# A nanobody against a bacterial cytoplasmic protein

The target is a bacterial cytoplasmic protein, or possibly one domain of it: MDKYDLTAAHEAARFNRDVLEKNSKCGCFYCLKIFSPAEIEEWCPEQDEDEEVTAICPYCGIDAILPESADYPLTDEFLGAMQERWF

The starting binder is a nanobody (VHH): QVQLVESGGGLVQAGGSLRLSCAASGSDFIFNLMGWYRQAPGKQREVVATSLSNGLTNYADSVKGRFTISRDNDKNTVDLQMNNLKPEDTADYYCRALLARRLYDHESYWGQGTQVTVSS

The predicted pose of the binder on its target:
């Protein structure tokens, strides 16, 4: 985990609708589920915005979804480290 | 005030079984997520298993098929049944309870830990 930037990954949980609509894989770092973005049914606005731009996890209801990225692995270990750091 | 109390740790031979229990007190609310985490000497703490209040579970790859998490929302308890234990399962095991609405609106609580030692 030391080689991954957990702060940078945290930023990928917001304003991620456009990215997620083009990805085939994502993960929630609250409940640790790894799944297809096609399962996402709810989106929320971010502060000072009306547009619903951030994904809500269909399994736990928390806005903690990470898109697939070259900057971090979508694994139990990585998602668990994110959960401990940020929750 | 919320307190988490773990029990059930101890020394066991490889291939054996243990059951860990955790009870949350000091609140009437149901946590979104309760789980078990472990830390072996010289390693970072890692998630072992989690259980959502809606019944969904998640397991680390290293324990799938051997460990089973269960929870009782009415009693605010979460248990971990550990079967076919291996020396690499040796660690301090921690109970955790999380309550969240959003990424920026959450609380979490940790237990004090219970030691599990698996001898070969």
């Amino acid at each position: 985990m030391d080689k991954y930037d957990l702060t940078a990954a945290h930023e990928a949980a917001r304003f991620n609708r456009d990215v997620l609509e083009k990805n085939s894989k994502c993960g929630c770092f609250y409940c640790l589920k790894i799944f297809s973005p096609a399962e996402i049914e709810e989106w929320c606005p971010e502060q000072d915005e009306d547009e619903e731009v951030t994904a809500i996890c269909p399994y736990c209801g928390i806005d903690a979804i990470l898109p697939e990225s070259a900057d971090y692995p979508l694994t139990d270990e990585f998602l668990g480290a994110m959960q401990e750091r940020w929750f | 005030q919320v307190q988490l109390v773990e029990s059930g740790g101890g020394l066991v031979q490889a291939g054996g079984s243990l059951r860990l229990s955790c009870a949350a007190s000091g609140s009437d609310f149901i946590f979104n997520l309760m789980g078990w985490y472990r830390q072996a000497p010289g390693k970072q703490r890692e998630v072992v298993a989690t259980s959502l209040s809606n019944g969904l579970t998640n397991y680390a790859d290293s324990v799938k098929g051997r460990f089973t998490i269960s929870r009782d929302n009415d009693k605010n308890t979460v248990d971990l049944q550990m079967n076919n234990l291996k020396p690499e399962d040796t660690a301090d095991y921690y109970c955790r309870a999380l309550l969240a609405r959003r990424l920026y609106d959450h609380e979490s609580y940790w237990g004090q830990g219970t030691q599990v030692t698996v001898s070969s």

The site combines loop residues of the target, including Tyr30, Cys31, Glu46, Tyr59, Asp63 and the terminal Phe87, with Leu32 on a strand and His10, Gln83 and Glu84 on helices. The nanobody meets it with all three CDRs and part of its framework. Numbering runs sequentially along each chain and follows no antibody scheme.

All structures and binding outcomes here are computational estimates, and none has been measured. Each design is made from, and compared with, the best so far, which I call the reference.

## CDR2 and the CDR3 loop

It seems from the prediction that L52Y, placed in the starting nanobody, is strongly unfavorable to binding. Binder Leu52, in CDR2, rests against target Cys31 and Cys60. With tyrosine the complex cannot be modelled reliably, so there are no new contacts to inspect. The larger ring may be hard to accommodate in this particular sequence.

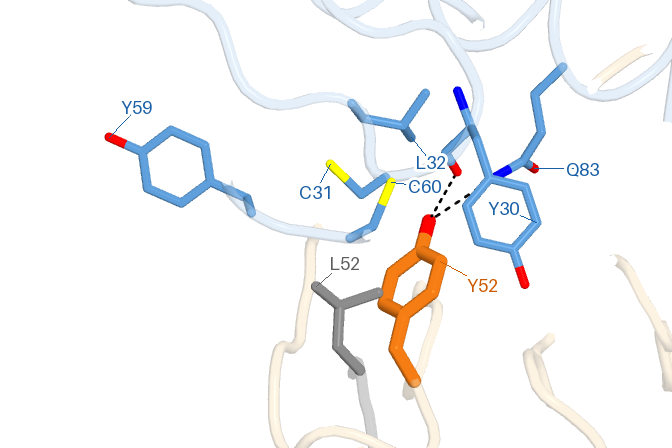
L52Y beside target Tyr30, Cys31, Cys60 and Gln83, with the old side chain gray, the new one orange and target residues blue. Throughout, dashed lines are the polar contacts of just the one model drawn; the text counts only contacts that most of the models share.

If L52I and Y104S were made together, binding would be expected to suffer badly. Isoleucine moves a branch closer to the backbone at the cysteine contact, while serine removes the CDR3 ring that lies against target His10 and Arg14. No dependable binding mode emerges, and I cannot divide the blame between them.

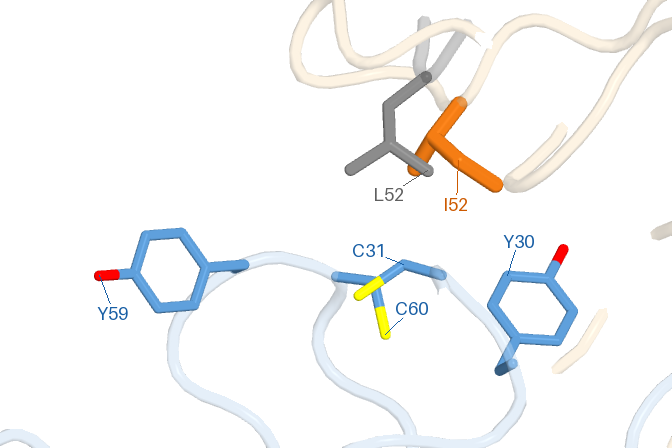
L52I with target Tyr30, Cys31, Tyr59 and Cys60.

The A100V and R102K variant is predicted to bind far less tightly than the reference. In CDR3, Ala100 sits against target Tyr30, and Arg102 forms salt bridges with target Glu46 and Asp63. Valine needs more room, and lysine keeps the charge but lacks the broad guanidinium group suited to spanning carboxylates. Either might explain why the model finds no convincing placement.

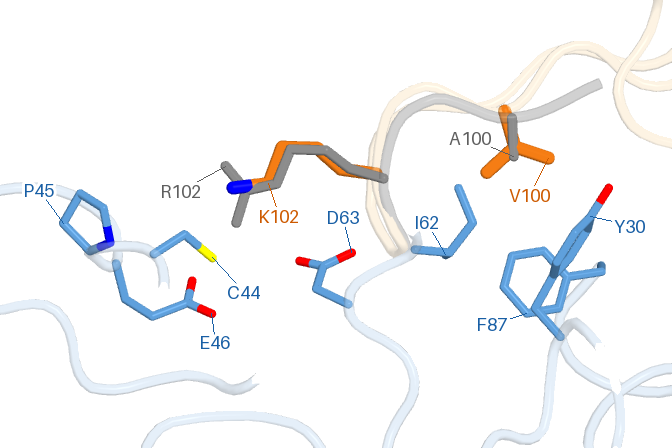
A100V and R102K near target Tyr30, Glu46, Asp63 and Phe87.

The computed effect of Y59D on binding is neutral. This is the binder's own Tyr59, in CDR2, which only grazes target Asp76, as does the aspartate replacing it. The position is probably too peripheral for the like charges to matter. The starting sequence remains the reference.

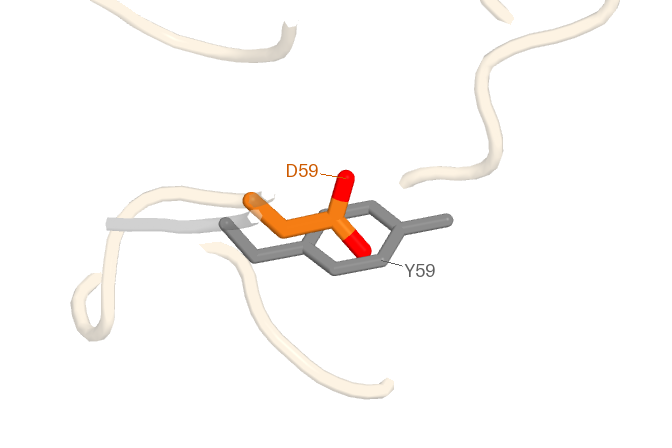
Y59D on the binder, with no target residue close enough to be drawn.

## Around target Tyr30 and Gln83

Think of L98V as an upgrade to predicted binding. Binder Leu98, in CDR3, touches both target Tyr30 and Gln83, whereas valine keeps only Tyr30. Meanwhile binder Asn32 gains a hydrogen bond to Tyr30, and Ala100 comes into contact with target Phe87. I infer that the shorter side chain lets its neighbors settle more closely onto the target. This design becomes the reference.

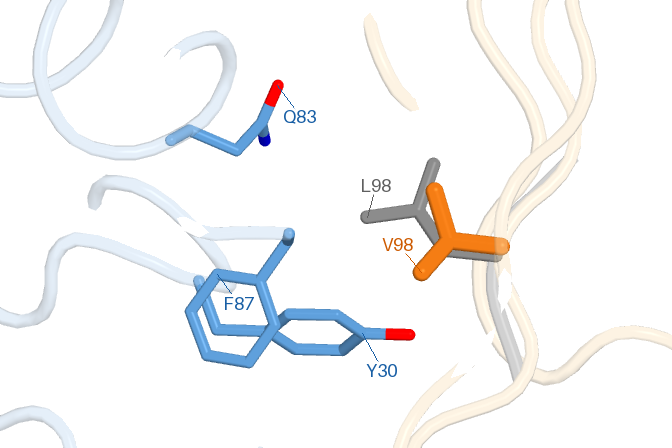
L98V among target Tyr30, Gln83 and Phe87.

The pair L52Y and L99N, placed in this reference, appears favorable to modelled binding. Tyr52 gives up leucine's contact with target Cys60, but lies against Tyr30 and Cys31 and hydrogen bonds to the Tyr30 backbone and to Gln83. Binder Leu99 only brushed Tyr30, and Asn99 has no persistent partner. Elsewhere, binder Leu103 gains packing against target Asp63, while Val47 leaves target Leu32.

The same tyrosine fared very poorly in the starting sequence, so context matters. Perhaps Val98 leaves it room near Gln83, or Asn99 changes how CDR3 sits; these designs do not separate the possibilities. Both replacements are carried forward.

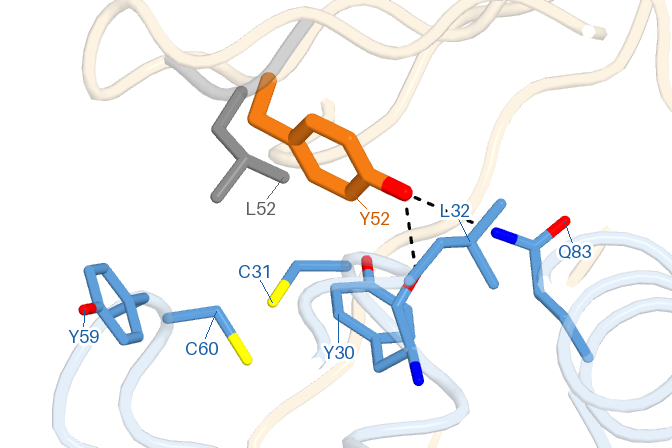
L52Y with target Tyr30, Cys31, Cys60 and Gln83.

Were Y52I and L103I made, predicted binding would be severely compromised. Ile52 still touches target Tyr30 and Cys31 but cannot make the tyrosine's hydrogen bonds. In CDR3, Ile103 keeps leucine's contacts with target His10, Phe29, Asp63 and Phe87, including the backbone hydrogen bond to Asp63, and adds Ala64. The lost polar contacts are the more visible explanation, though the branching at 103 may also cost something. New contacts elsewhere, such as binder Val47 with target Leu32, do not rescue the design.

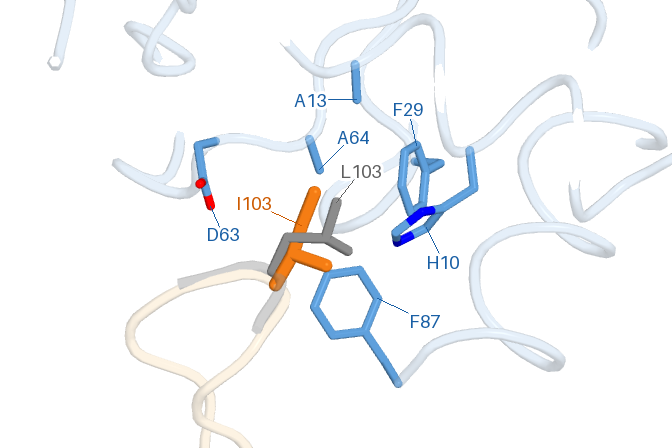
L103I among target His10, Phe29, Asp63, Ala64 and Phe87.

According to the model, the L33P and A100R variant should bind much more weakly than the reference. Binder Leu33, in CDR1, leans on target Tyr30, and Ala100 fits against Tyr30 and Phe87. Proline constrains the backbone, and arginine puts a long, charged chain where a methyl group sufficed. Both are plausible problems, but the variant's position on the target is too uncertain to tell.

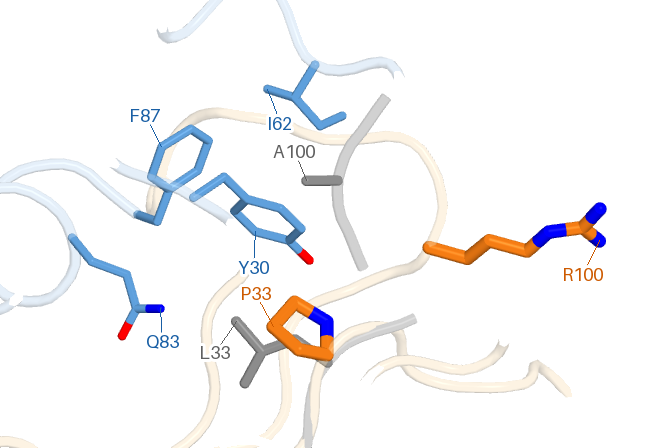
L33P and A100R, laid onto the earlier design's pose, near target Tyr30, Ile62, Gln83 and Phe87.

The predicted effect of T50K with Y52R is highly detrimental. Binder Thr50, in CDR2, lies just within reach of target Leu32 and Gln83, and Tyr52 supplies the ring and hydrogen bonds described above. No trustworthy complex results. Although the target is acidic overall, this patch is largely uncharged, so neighboring positive charges may lose their water without finding partners.

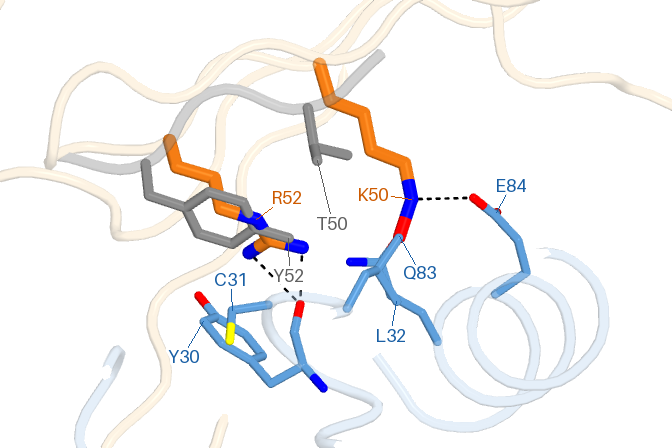
T50K and Y52R near target Tyr30, Cys31, Leu32, Gln83 and Glu84.

Think of Y52F with V98L as a large downgrade in the prediction. Phe52 contacts target Tyr30, Cys31 and Cys60, but without a hydroxyl it bonds to neither the Tyr30 backbone nor Gln83. Leu98 touches Tyr30 and Phe87, and binder Val47 shifts from target Gly80 to Leu32. The result is consistent with a useful hydroxyl, but it also undoes the favorable valine, so it does not isolate that group.

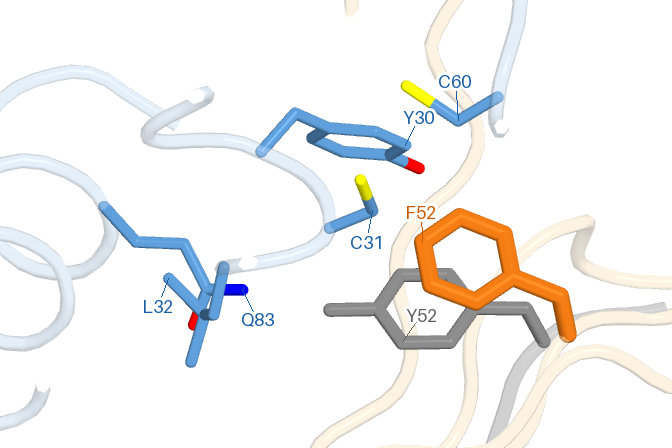
Y52F with target Tyr30, Cys31, Cys60 and Gln83.

V98W and R102Y together seem, in the model, very unfavorable to binding. Tryptophan brings the largest side chain to the spot against target Tyr30 where valine outperformed leucine. Tyrosine removes the charge that paired with target Glu46 and Asp63. The nanobody no longer docks convincingly, and either crowding or the lost salt bridges could be responsible.

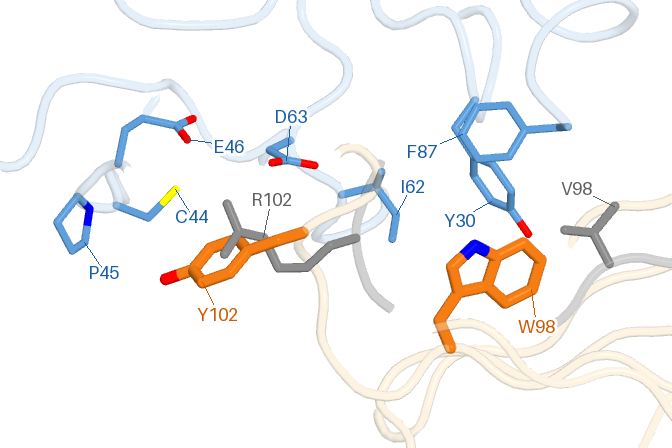
V98W and R102Y near target Tyr30, Glu46, Asp63 and Phe87.

## Toward target Leu32, Phe87 and His10

If I30T and N58Y were made, the prediction is that binding would improve. Binder position 30, in CDR1, makes no sustained target contact as isoleucine or threonine. In CDR2, Asn58 touches target Leu32, and Tyr58 keeps that contact while extending to target Asp76. A ring covering more of this surface is the likelier source of the gain, although an indirect contribution from Thr30 cannot be excluded. Both enter the reference.

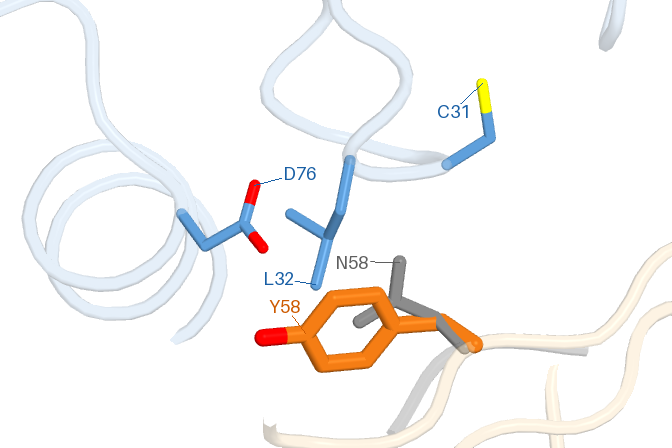
N58Y beside target Cys31, Leu32 and Asp76.

The R96K variant is expected to bind about as well as the reference. Binder Arg96, at the base of CDR3, hydrogen bonds to the backbone of target Gln83 and Phe87 and to the Gln83 side chain. Lysine keeps the backbone bonds, loses the side-chain one and rests against Phe87, which now touches binder Val98 instead of Ala100. A positively charged donor that reaches the backbone apparently suffices. The reference keeps arginine.

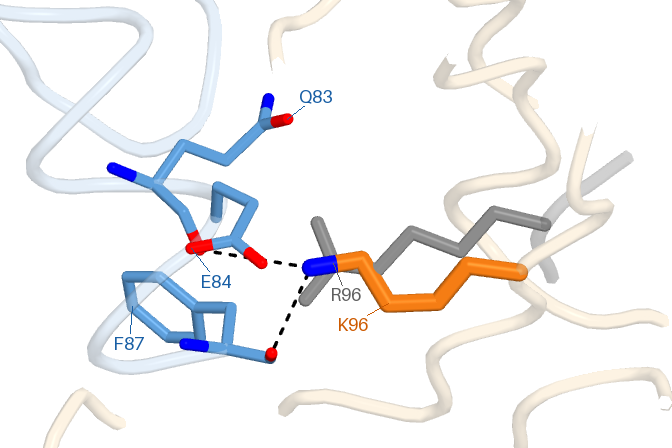
R96K with target Gln83, Glu84 and Phe87.

The modelled effect of Y104E is neutral. Binder Tyr104 hydrogen bonds to target His10 and lies against His10 and Arg14. Glutamate retains the hydrogen bond without the packing, which suggests that the ring is dispensable when a suitable polar group takes its place. With nothing gained, Tyr104 stays.

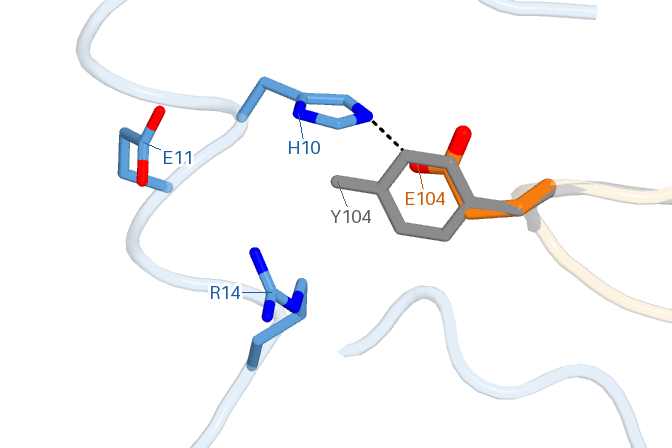
Y104E near target His10, Glu11 and Arg14.

## CDR1 against target Tyr30

Think of L33N as a major downgrade to computed binding. Asn33 still touches target Tyr30, as leucine did, but offers a polar amide to the aromatic ring. Binder Asn32 loses its packing against Tyr30, Val47 leaves target Gly80, and Arg96 loses its bond to the Gln83 side chain. Binder Ser108 gains a hydrogen bond to the target Phe87 backbone, which does not compensate. I read this as leucine helping to seat the surrounding residues.

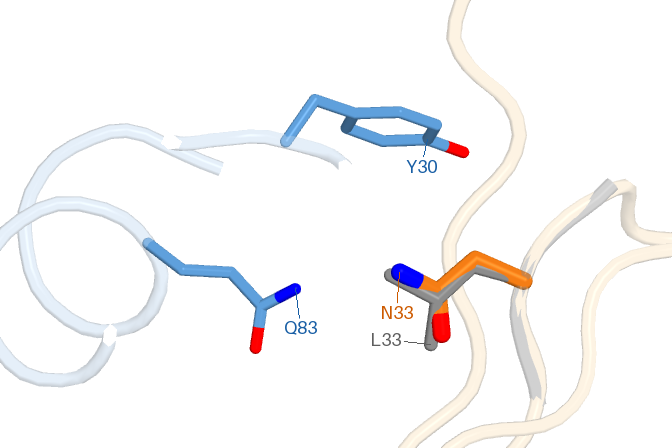
L33N beside target Tyr30 and Gln83.

It seems that L33Y with L103I is unfavorable to predicted binding, though less drastically. Tyr33 keeps target Tyr30 and adds both packing and a hydrogen bond with Gln83, while Ile103 keeps most of leucine's contacts but loses target Phe87. Binder Tyr37 and Ser108 gain bonds to the target backbone, yet Val47 again leaves Gly80 and Arg96 again releases the Gln83 side chain. That last loss was tolerated in R96K, so it is unlikely to be the whole explanation. Either replacement may disturb the fit, and the reference is unchanged.

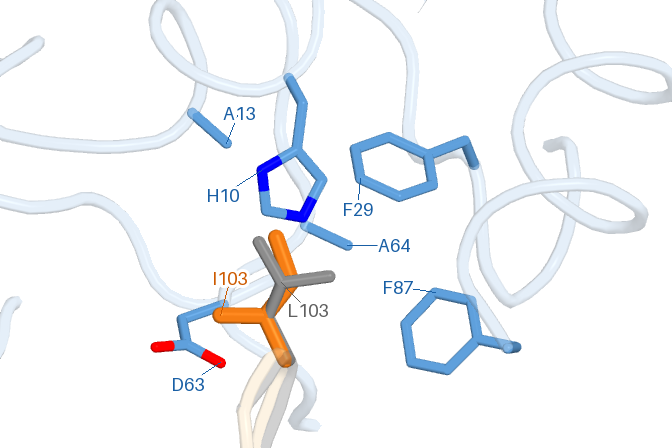
L103I with target His10, Phe29, Asp63 and Phe87.

## The assembled interface

The best design overall carries I30T, L52Y, N58Y, L98V and L99N. It is predicted to bind far better than the start, with a confidently modelled interface.

Its sequence is: QVQLVESGGGLVQAGGSLRLSCAASGSDFTFNLMGWYRQAPGKQREVVATSYSNGLTYYADSVKGRFTISRDNDKNTVDLQMNNLKPEDTADYYCRAVNARRLYDHESYWGQGTQVTVSS

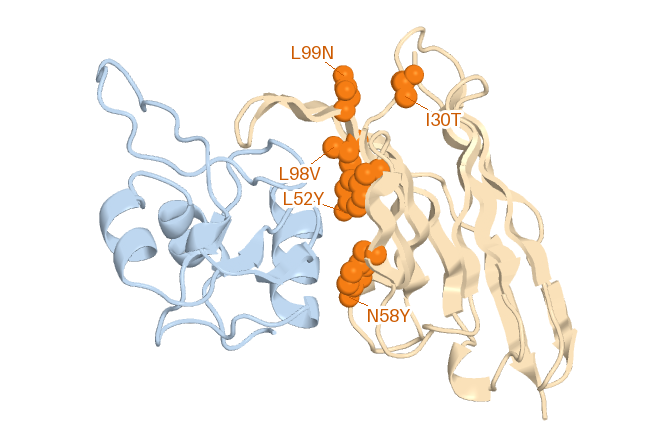
The whole final complex, with the target pale blue, the binder pale orange and side chains that differ from the start as orange spheres.

## What this target wants

The predictions favor a close fit around target Tyr30 and Gln83. On the binder, that means leucine at 33, the compact valine at 98 and probably a small residue at 100. Position 52 does best as a tyrosine that both packs and hydrogen bonds, but that is seen only alongside Val98 and Asn99. Tyrosine at 58, introduced with Thr30, appears to suit target Leu32 and Asp76.

Along CDR3, the models favor arginine or lysine at 96 for the target's C-terminal backbone, arginine at 102 for Glu46 and Asp63, and leucine at 103 among His10, Phe29 and Phe87. The evidence for 100, 102 and 103 comes only from paired replacements. Binder 59 tolerates aspartate and 104 tolerates glutamate. Framework Tyr37, Arg45 and Trp110 also meet target Gln83 or Glu84, but their importance is untested.

The predictions argue against asparagine at 33 and, less directly, against extra bulk at 98 or 100, positive charge at 50 and 52, and removing the hydroxyl from Tyr52 once it is established. They also caution against judging a replacement by its new contacts alone, since several designs gain contacts and are still predicted to bind worse.